Student: Which surface of the target does this nanobody cover? The target is a eukaryotic cyclin-dependent kinases regulatory subunit.

Target sequence: MSASPHDFYYSNKYSDDRYEYRHVHVPKDLVRLIPKDRLMSEKEWRSLGIQQSQGWVHYMIHTPERHVLLFRRPLKDIICDEKNGSVKEQVN

Starting nanobody: QLQLVESGGGLVQAGGSMRLSCAASGSIIDYIMGWHRQAPGKQRELVAAILNDTTSYDDSVKGRFTISRDNTKNTVYLQMNSLKVEDTAVYYCARLSQSRRRWAYWGQGTQVTVSS

The predicted pose of the binder on its target:
């Protein structure tokens, strides 16, 4: 297994009036460990090696592309946003 | 430091079955655990992995091998059915390091020999 930081892709964030969203592409060798019919807990998706700030929730299964995890967090959860704590891979 | 100890290997005839066990000195909940094998002269290869209730298998063992876990005993299992001579290898239990994104914790291995 050789999942490295450059194998994960973290999208830019986008938002609606209630939520901030982002999607993350998981390396090929880890995709089979993504559950097919349920959402992943924070501990689970962090175990894949995803490194992003607090508050993100895996909220929807992206059936067309199994390697893509869809995340959202409430716009008003700024207390949990530790962007000043410097996420090394720009994954606020 | 996490320690992993494999057991259950040995000699088995082709077509037979064998179950390997991997006892962990710490929790395996929410960690990716895997079974790897290394045949003589070959590179070590991942044959099965588990993250909680989700499993993954190398194509060469799919349908014959089953990975499972018992969280109360901190133990991971590999049930190997319909064994082939080609399955002969040293089998290693490992845990993926989330921060290093690599298999960072390894047992000492258990030999599986499949005779024709």
């Amino acid at each position: 297994m050789s999942a490295s930081p450059h194998d994960f892709y973290y999208s830019n964030k986008y938002s609606d009036d209630r939520y901030e969203y982002r999607h993350v592409h998981v390396p090929k060798d880890l995709v089979r460990l993504i559950p097919k019919d349920r959402l992943m807990s924070e501990k689970e998706w962090r175990s894949l090696g995803i490194q992003q700030s607090q508050g993100w929730v895996h909220y929807m299964i992206h059936t067309p592309e199994r390697h893509v995890l869809l995340f959202r967090r409430p716009l008003k959860d700024i207390i949990c946003d530790e962007k000043n704590g410097s996420v090394k891979e720009q994954v606020n | 430091q996490l320690q992993l100890v494999e057991s259950g290997g040995g000699l088995v005839q082709a077509g037979g079955s064998m179950r390997l066990s991997c006892a962990a000195s710490g929790s395996i909940i929410d960690y990716i655990m895997g079974w790897h094998r290394q045949a003589p002269g070959k590179q070590r290869e991942l044959v099965a992995a588990i993250l909680n209730d989700t499993t993954s298998y190398d194509d060469s063992v799919k349908g014959r091998f089953t990975i499972s876990r018992d969280n109360t005993k901190n133990t991971v299992y590999l049930q190997m059915n319909s064994l082939k001579v080609e399955d002969t290898a040293v089998y290693y239990c490992a845990r993926l390091s989330q921060s290093r994104r690599r298999w960072a914790y390894w047992g000492q291995g258990t030999q599986v020999t499949v005779s024709s």

Tutor: It covers two helical stretches and nearby loops. Binder I32, A49, L51 and T54 gather around the target's hydrophobic L33 and L48, while binder D53 and D59 form salt bridges with target R38 and R32, respectively. All structures here are computed, so read every binding effect as a prediction, not a measurement.

Student: Quick check on A49W with N52R: gain, loss, or wash?

Tutor: A large predicted loss, so the starting design remains the incumbent, our best so far. In its CDR2 loop, A49 rests against target L33 and N52 hydrogen-bonds to target E44. The larger replacements may crowd the interface, but the mutant cannot be placed reliably, so its contacts are unknown.

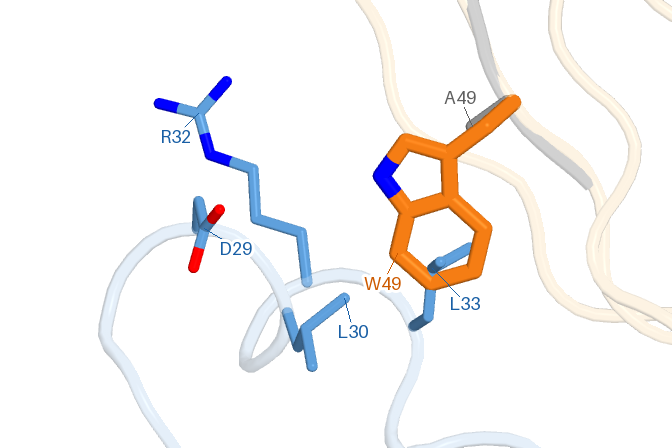
A49W overlaid on the incumbent's pose, with the old side chain gray, the new one orange, and target D29, L30, R32 and L33 blue. In every panel, a dashed line is a polar contact in that particular model; the text counts only contacts that most of the models share.

Student: Is it correct to say that N52R with R101L outperforms the incumbent?

Tutor: No, it is predicted to underperform badly, and no dependable pose emerges. Besides replacing the asparagine that bonds to target E44, it alters CDR3's R101, which lies against target F8 and hydrogen-bonds to the target G49 backbone. A leucine side chain cannot make that bond.

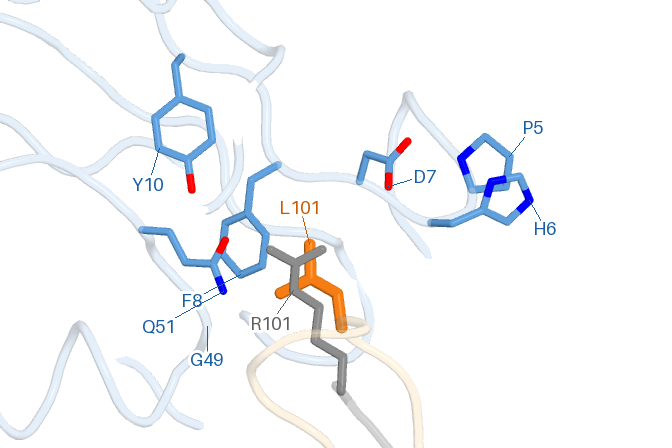
R101L beside target P5, F8, Y10 and G49.

Student: How does T54V with S56A stack up against the incumbent?

Tutor: Ahead of it in predicted binding, so both substitutions carry forward. Binder V54 keeps threonine's contact with target L33 and adds P35. Binder A56 keeps serine's contact with target R32 but gives up L33, and binder W103 gains a hydrogen bond to the target M1 backbone. Trading a hydroxyl for a methyl at 54 plausibly suits the nonpolar patch, though neither substitution is tested alone.

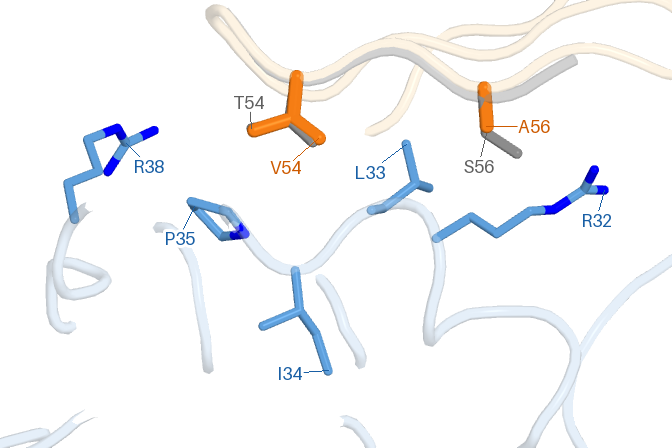
T54V and S56A with target R32, L33 and P35.

Student: Claim: the I50F, R101P mutant binds better than this new incumbent. Agree or disagree?

Tutor: Disagree; it is modelled as far worse, with no trustworthy placement. Binder I50 only grazes target L33, whereas R101 contacts target P5, F8 and G49. Proline removes the side-chain hydrogen bond and could also distort CDR3.

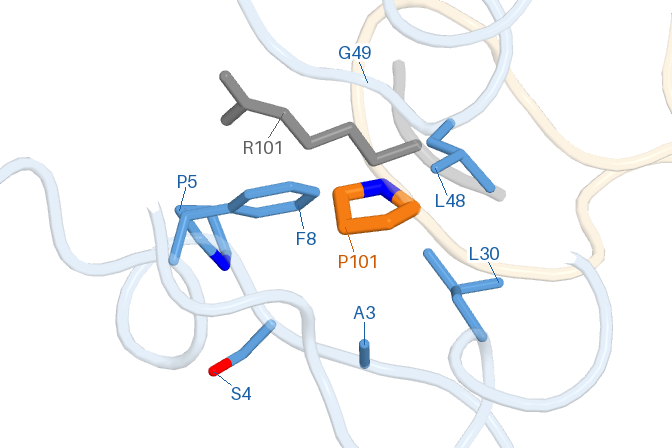
R101P near target P5, F8 and G49.

Student: Is N52M with A56W expected to increase affinity?

Tutor: No, a large decrease is expected. Methionine cannot reproduce binder N52's hydrogen bond to target E44, and tryptophan may be too big where binder A56 meets target R32. Both ideas are inferences, as the mutant's position is uncertain.

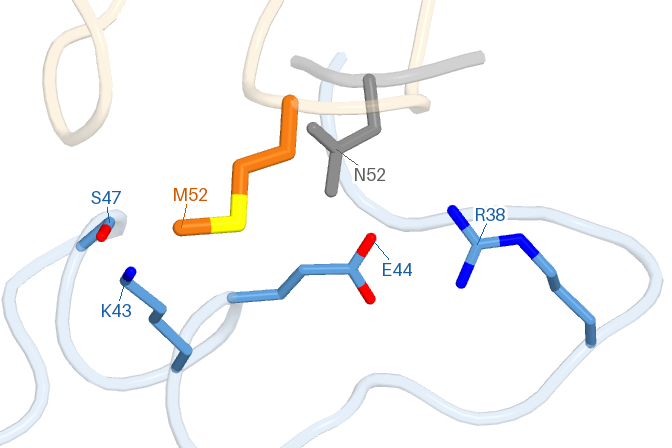
N52M with target R38, K43, E44 and S47.

Student: If we make L51K and Y57F, do we lose affinity?

Tutor: Yes, predicted affinity falls sharply, leaving no clear pose. Binder L51 brushes target L33, M40, E44, S47 and L48, a partly oily setting that may disfavor lysine's charge. Binder Y57 bonds to target R32 through its backbone, which phenylalanine could in principle still do.

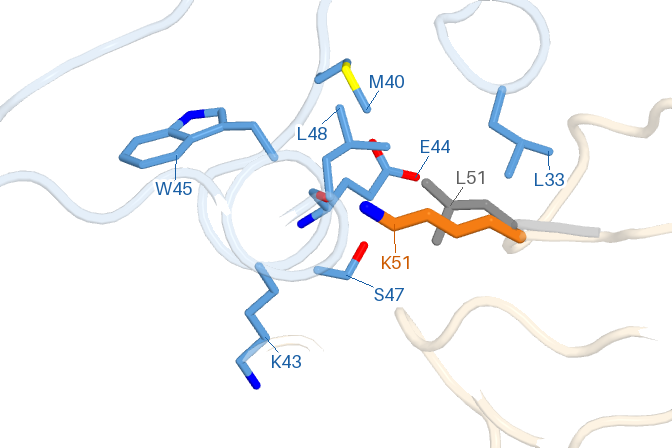
L51K superimposed on the incumbent's pose, among target L33, M40, E44 and L48.

Student: S99T with R101S: gain, loss, or wash?

Tutor: A heavy computed loss, and the binding geometry is unresolved. Binder S99 has only a marginal contact with target Q51. Serine at 101 is probably too short to span target P5, F8 and G49 as arginine does.

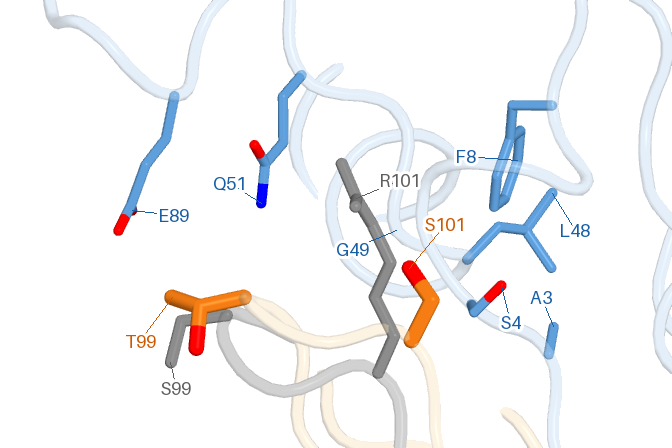
R101S and S99T with target F8, G49 and Q51.

Student: Is it fair to say that D53N with R101L beats the incumbent?

Tutor: No, it is predicted to fall far short, without a reliable pose. Asparagine removes the charge behind binder D53's salt bridge to target R38, and leucine lacks arginine's hydrogen-bond donors for target G49. Any relief of the repulsion between binder D53 and target E44 seems insufficient.

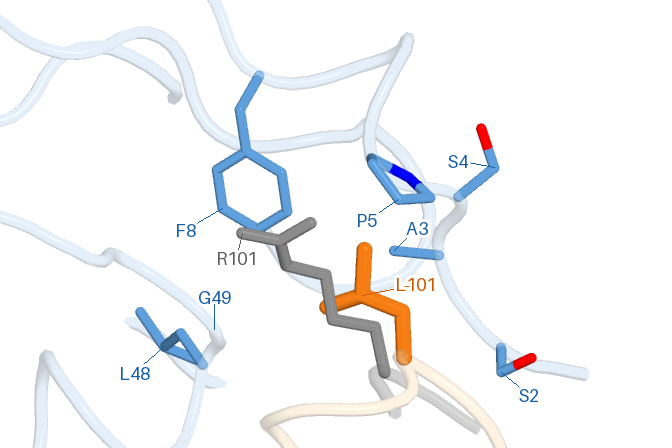
R101L laid over the incumbent's pose, near target P5, F8 and G49.

Student: Where does R101T with W103Y stand against the incumbent?

Tutor: Far behind it in the prediction. Two CDR3 contacts change together: R101's with target P5, F8 and G49, and W103's packing and hydrogen bond with target M1. The replacements may not reach the same partners, but there is no credible pose to check.

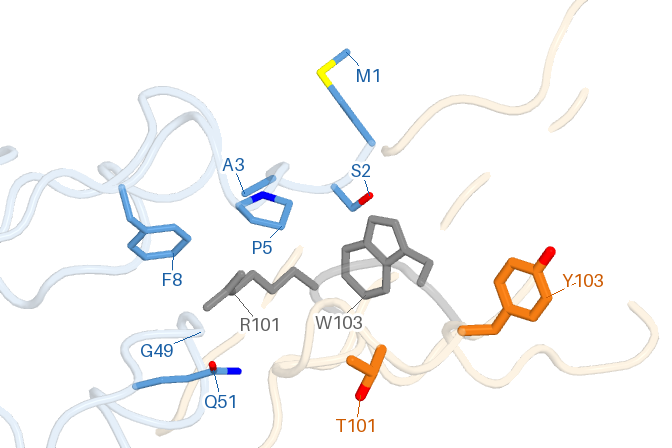
R101T and W103Y overlaid on the incumbent's pose, with target M1, P5, F8 and G49.

Student: Claim: L96V with W103Y makes a better binder. Agree?

Tutor: Disagree; predicted binding is much worse, and placement is unsettled even with binder R101 intact. Binder L96 lightly touches target L30 and S47, and valine has less reach. Tyrosine may also fail to mimic the way tryptophan's ring meets target M1.

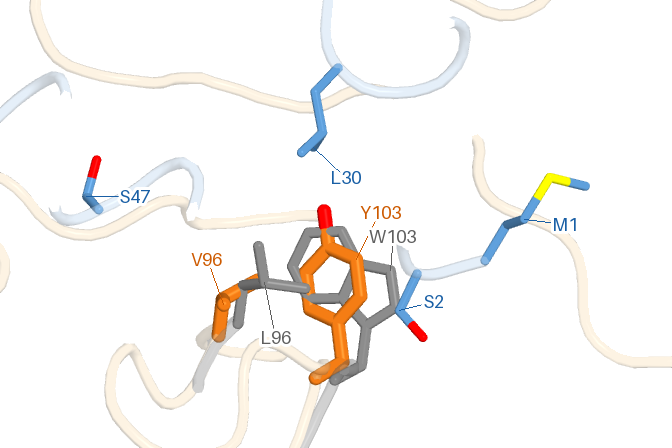
W103Y and L96V set on the incumbent's pose, with target M1, S2, L30 and S47.

Student: Should we expect I32V with L51D to raise affinity?

Tutor: No, expect a steep drop, with no well-defined complex. Binder I32, in CDR1, sits against target L33 and L48, and valine trims it by one carbon. Aspartate at binder 51 would put a negative charge near those leucines and target E44, which is plausibly costly.

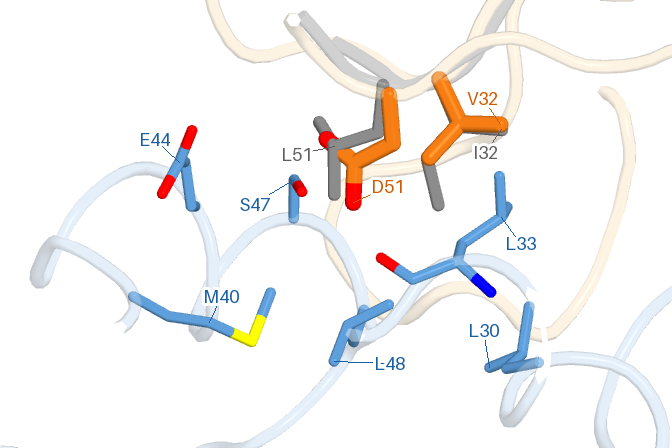
L51D and I32V overlaid on the incumbent's pose, with target L33, E44 and L48.

Student: Do T55W and Q98L cost us affinity?

Tutor: Yes, a great deal in the prediction. Binder T55 skims target R32 and L33, while Q98 leans on target R46 and S47. Added bulk at 55 or lost polarity at 98 could matter, but without a usable pose the contacts leave this unexplained.

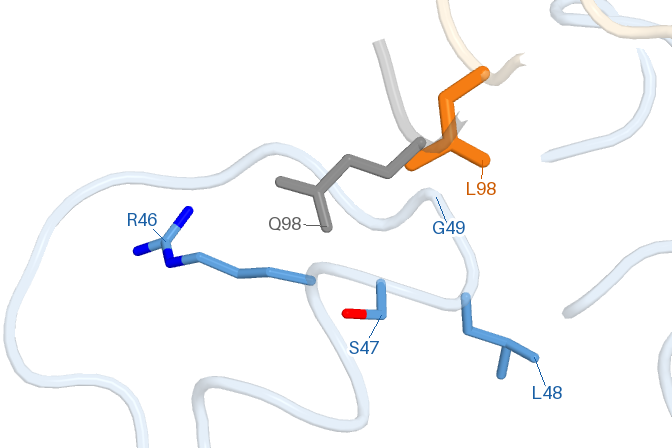
Q98L beside target R46, S47, L48 and G49.

Student: Quick check on I32L with A56I: gain, loss, or wash?

Tutor: A large modelled loss, with no convincing arrangement. Binder I32 contacts target L33 and L48, and binder A56 contacts target R32. Both stay nonpolar, so the trouble may be shape: shifted branching at 32, extra bulk at 56, or both.

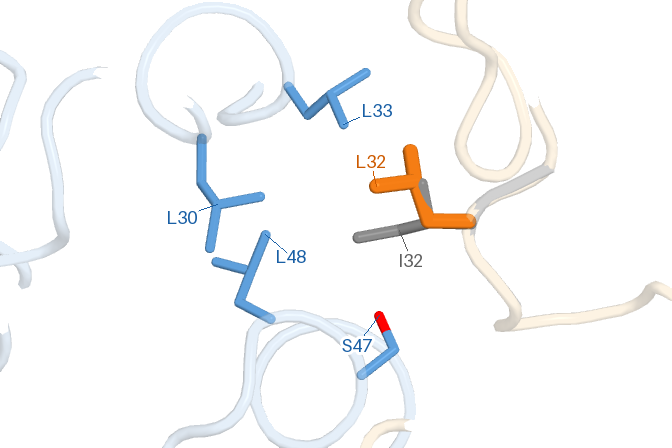
I32L superimposed on the incumbent's pose, with target L30, L33, S47 and L48.

Student: Is it correct that I32V with L96F outperforms the incumbent?

Tutor: Correct, it is predicted to bind better and becomes the incumbent. Binder V32 keeps target L33 and exchanges L48 for S47. Where leucine brushed target L30 and S47, binder F96 brushes target M1, S2, A3, S47 and L48. Elsewhere, binder L51 settles against target L48, binder A56 reaches target L33, and binder D59 regains its salt bridge to target R32, suggesting a subtle reseating. I32V also appears in the losing mutant with L51D, so its companion matters.

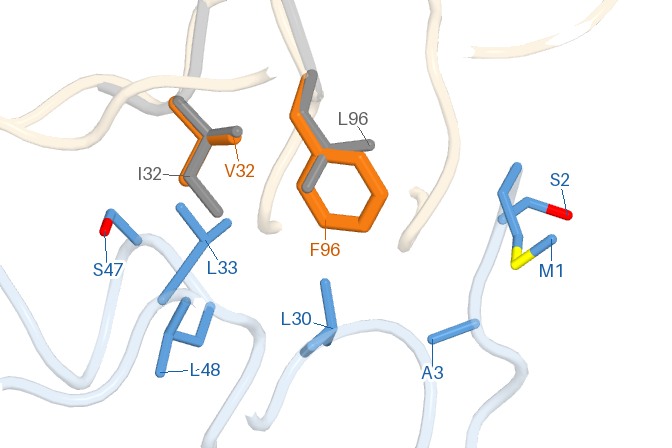
I32V and L96F with target M1, A3, L33, S47 and L48.

Student: How does D53E with R101M compare with that incumbent?

Tutor: Far behind in computed binding. Binder E53 retains both the bridge to target R38 and the unfavorable proximity to E44. In the incumbent, R101 lies against target P5, F8 and Q51 and hydrogen-bonds to A3, Y10 and G49. Methionine touches target A3, S4, P5, F8 and G49 but makes none of those bonds, suggesting that packing alone is insufficient. Binder D59 also loses its bridge to target R32, and Q98 its hydrogen bond to the target S47 backbone.

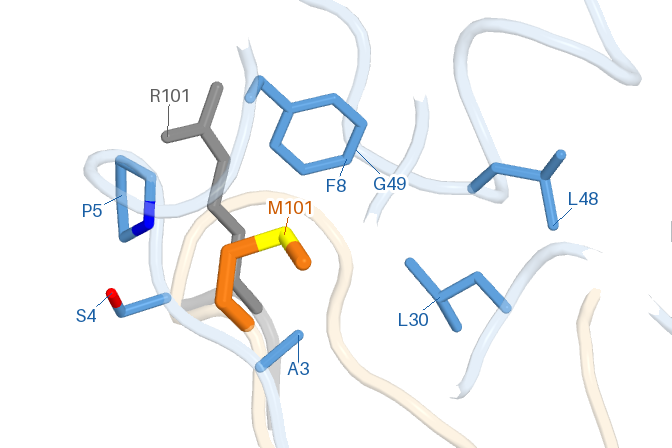
R101M among target A3, S4, P5, F8 and G49.

Student: Claim: N52Y with F96T improves binding. Agree or disagree?

Tutor: Disagree; it is predicted to be far weaker and cannot be positioned with confidence. Tyrosine may be too long to reproduce binder N52's bond to target E44, while threonine removes the ring that skirts the target's N-terminus, S47 and L48.

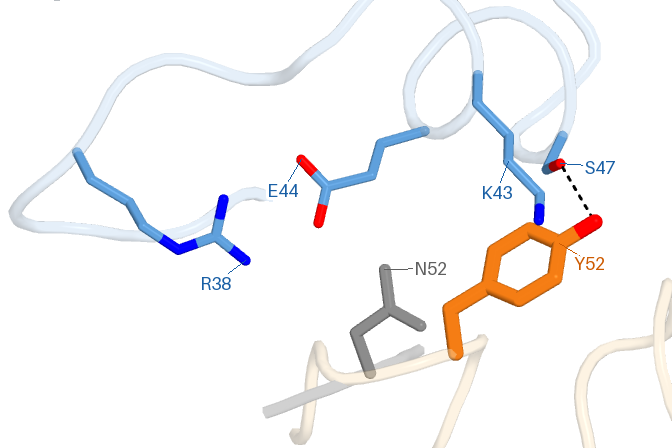
N52Y near target R38, K43, E44 and S47.

Student: Is higher affinity expected from D53W with Y57Q?

Tutor: No, much lower affinity is expected. Binder Q57 preserves the backbone bond to target R32, but W53 merely grazes target R38 in place of a salt bridge. Binder N52 loses its bond to target E44, and V32 its contact with target S47. New contacts from binder D30 and L51 to target S47, and less repulsion with target E44, apparently do not compensate.

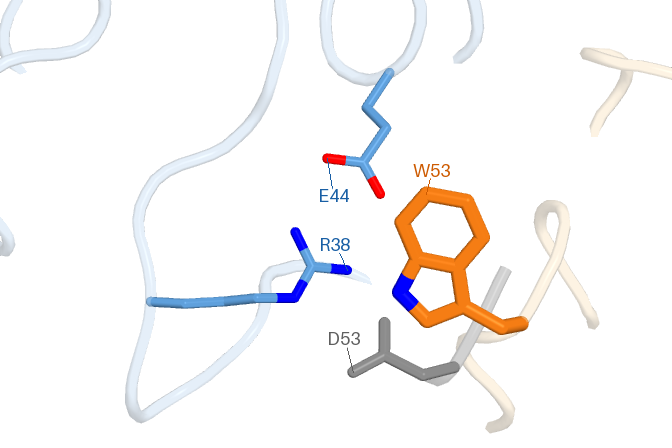
D53W with target R38 and E44.

Student: If we make Q98R and W103P, do we lose affinity?

Tutor: Yes, modelled affinity drops steeply, and the pose is indeterminate. Binder Q98 rests on target R46 and S47, bonding to the latter's backbone; arginine would bring a like charge near target R46. Proline has neither the broad ring nor the donor that binder W103 offers target M1.

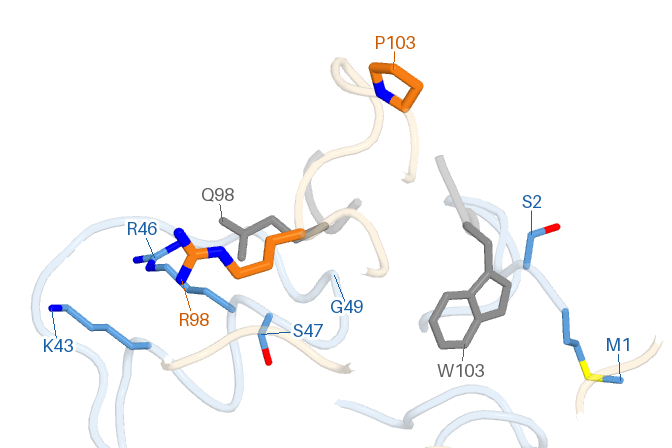
Q98R and W103P laid over the incumbent's pose, with target M1, R46 and S47.

Student: A56S with Q98R: gain, loss, or wash?

Tutor: A predicted loss. Binder S56 still meets target R32 and L33, and R98 still meets target R46 and S47, but glutamine's hydrogen bond is gone. Binder R101 also loses its backbone bond with target A3, and W103 lets go of target M1, so the cost may come from a loosened CDR3.

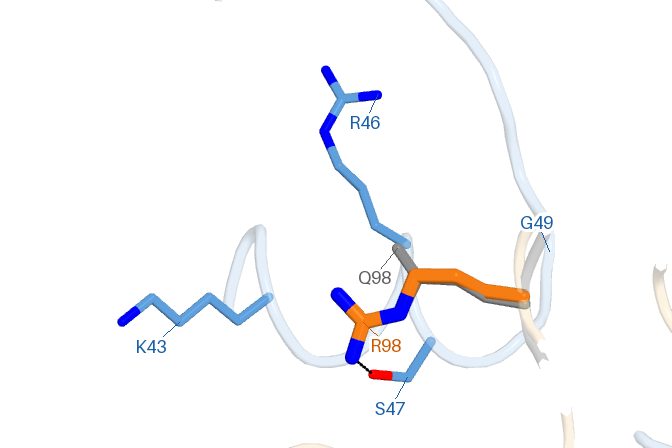
Q98R beside target K43, R46, S47 and G49.

Student: Which design comes out best overall?

Tutor: The one carrying I32V, T54V, S56A and L96F. It is predicted to bind far better than the start, with moderate confidence in its interface.

Final nanobody: QLQLVESGGGLVQAGGSMRLSCAASGSIIDYVMGWHRQAPGKQRELVAAILNDVTAYDDSVKGRFTISRDNTKNTVYLQMNSLKVEDTAVYYCARFSQSRRRWAYWGQGTQVTVSS

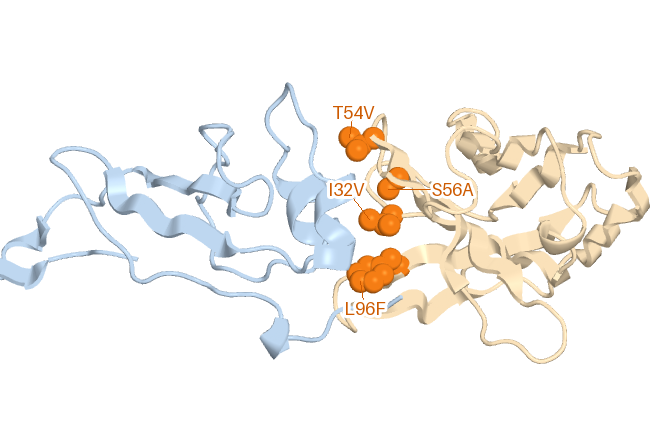
The final complex, with the target pale blue, the binder pale orange and the substituted side chains as orange spheres.

Student: So what does this target want from a binder?

Tutor: The predictions favor compact nonpolar side chains around target L33, P35 and L48, supplied by binder V32, A49, L51, V54 and A56, with F96 at the edge. Around that patch they favor matched polar partners: binder N52 for target E44, D53 for target R38, D59 for target R32, and Q98 for the target S47 backbone. In CDR3, they favor arginine at 101, which both packs and hydrogen-bonds around target F8, Y10 and G49, and tryptophan at 103 against target M1.

They disfavor charge at binder 51, bulk at 49, 52 or 56, and replacements that sacrifice the hydrogen bonds at 98, 101 or 103. Because every mutant carries two substitutions, each preference for a single position remains an inference.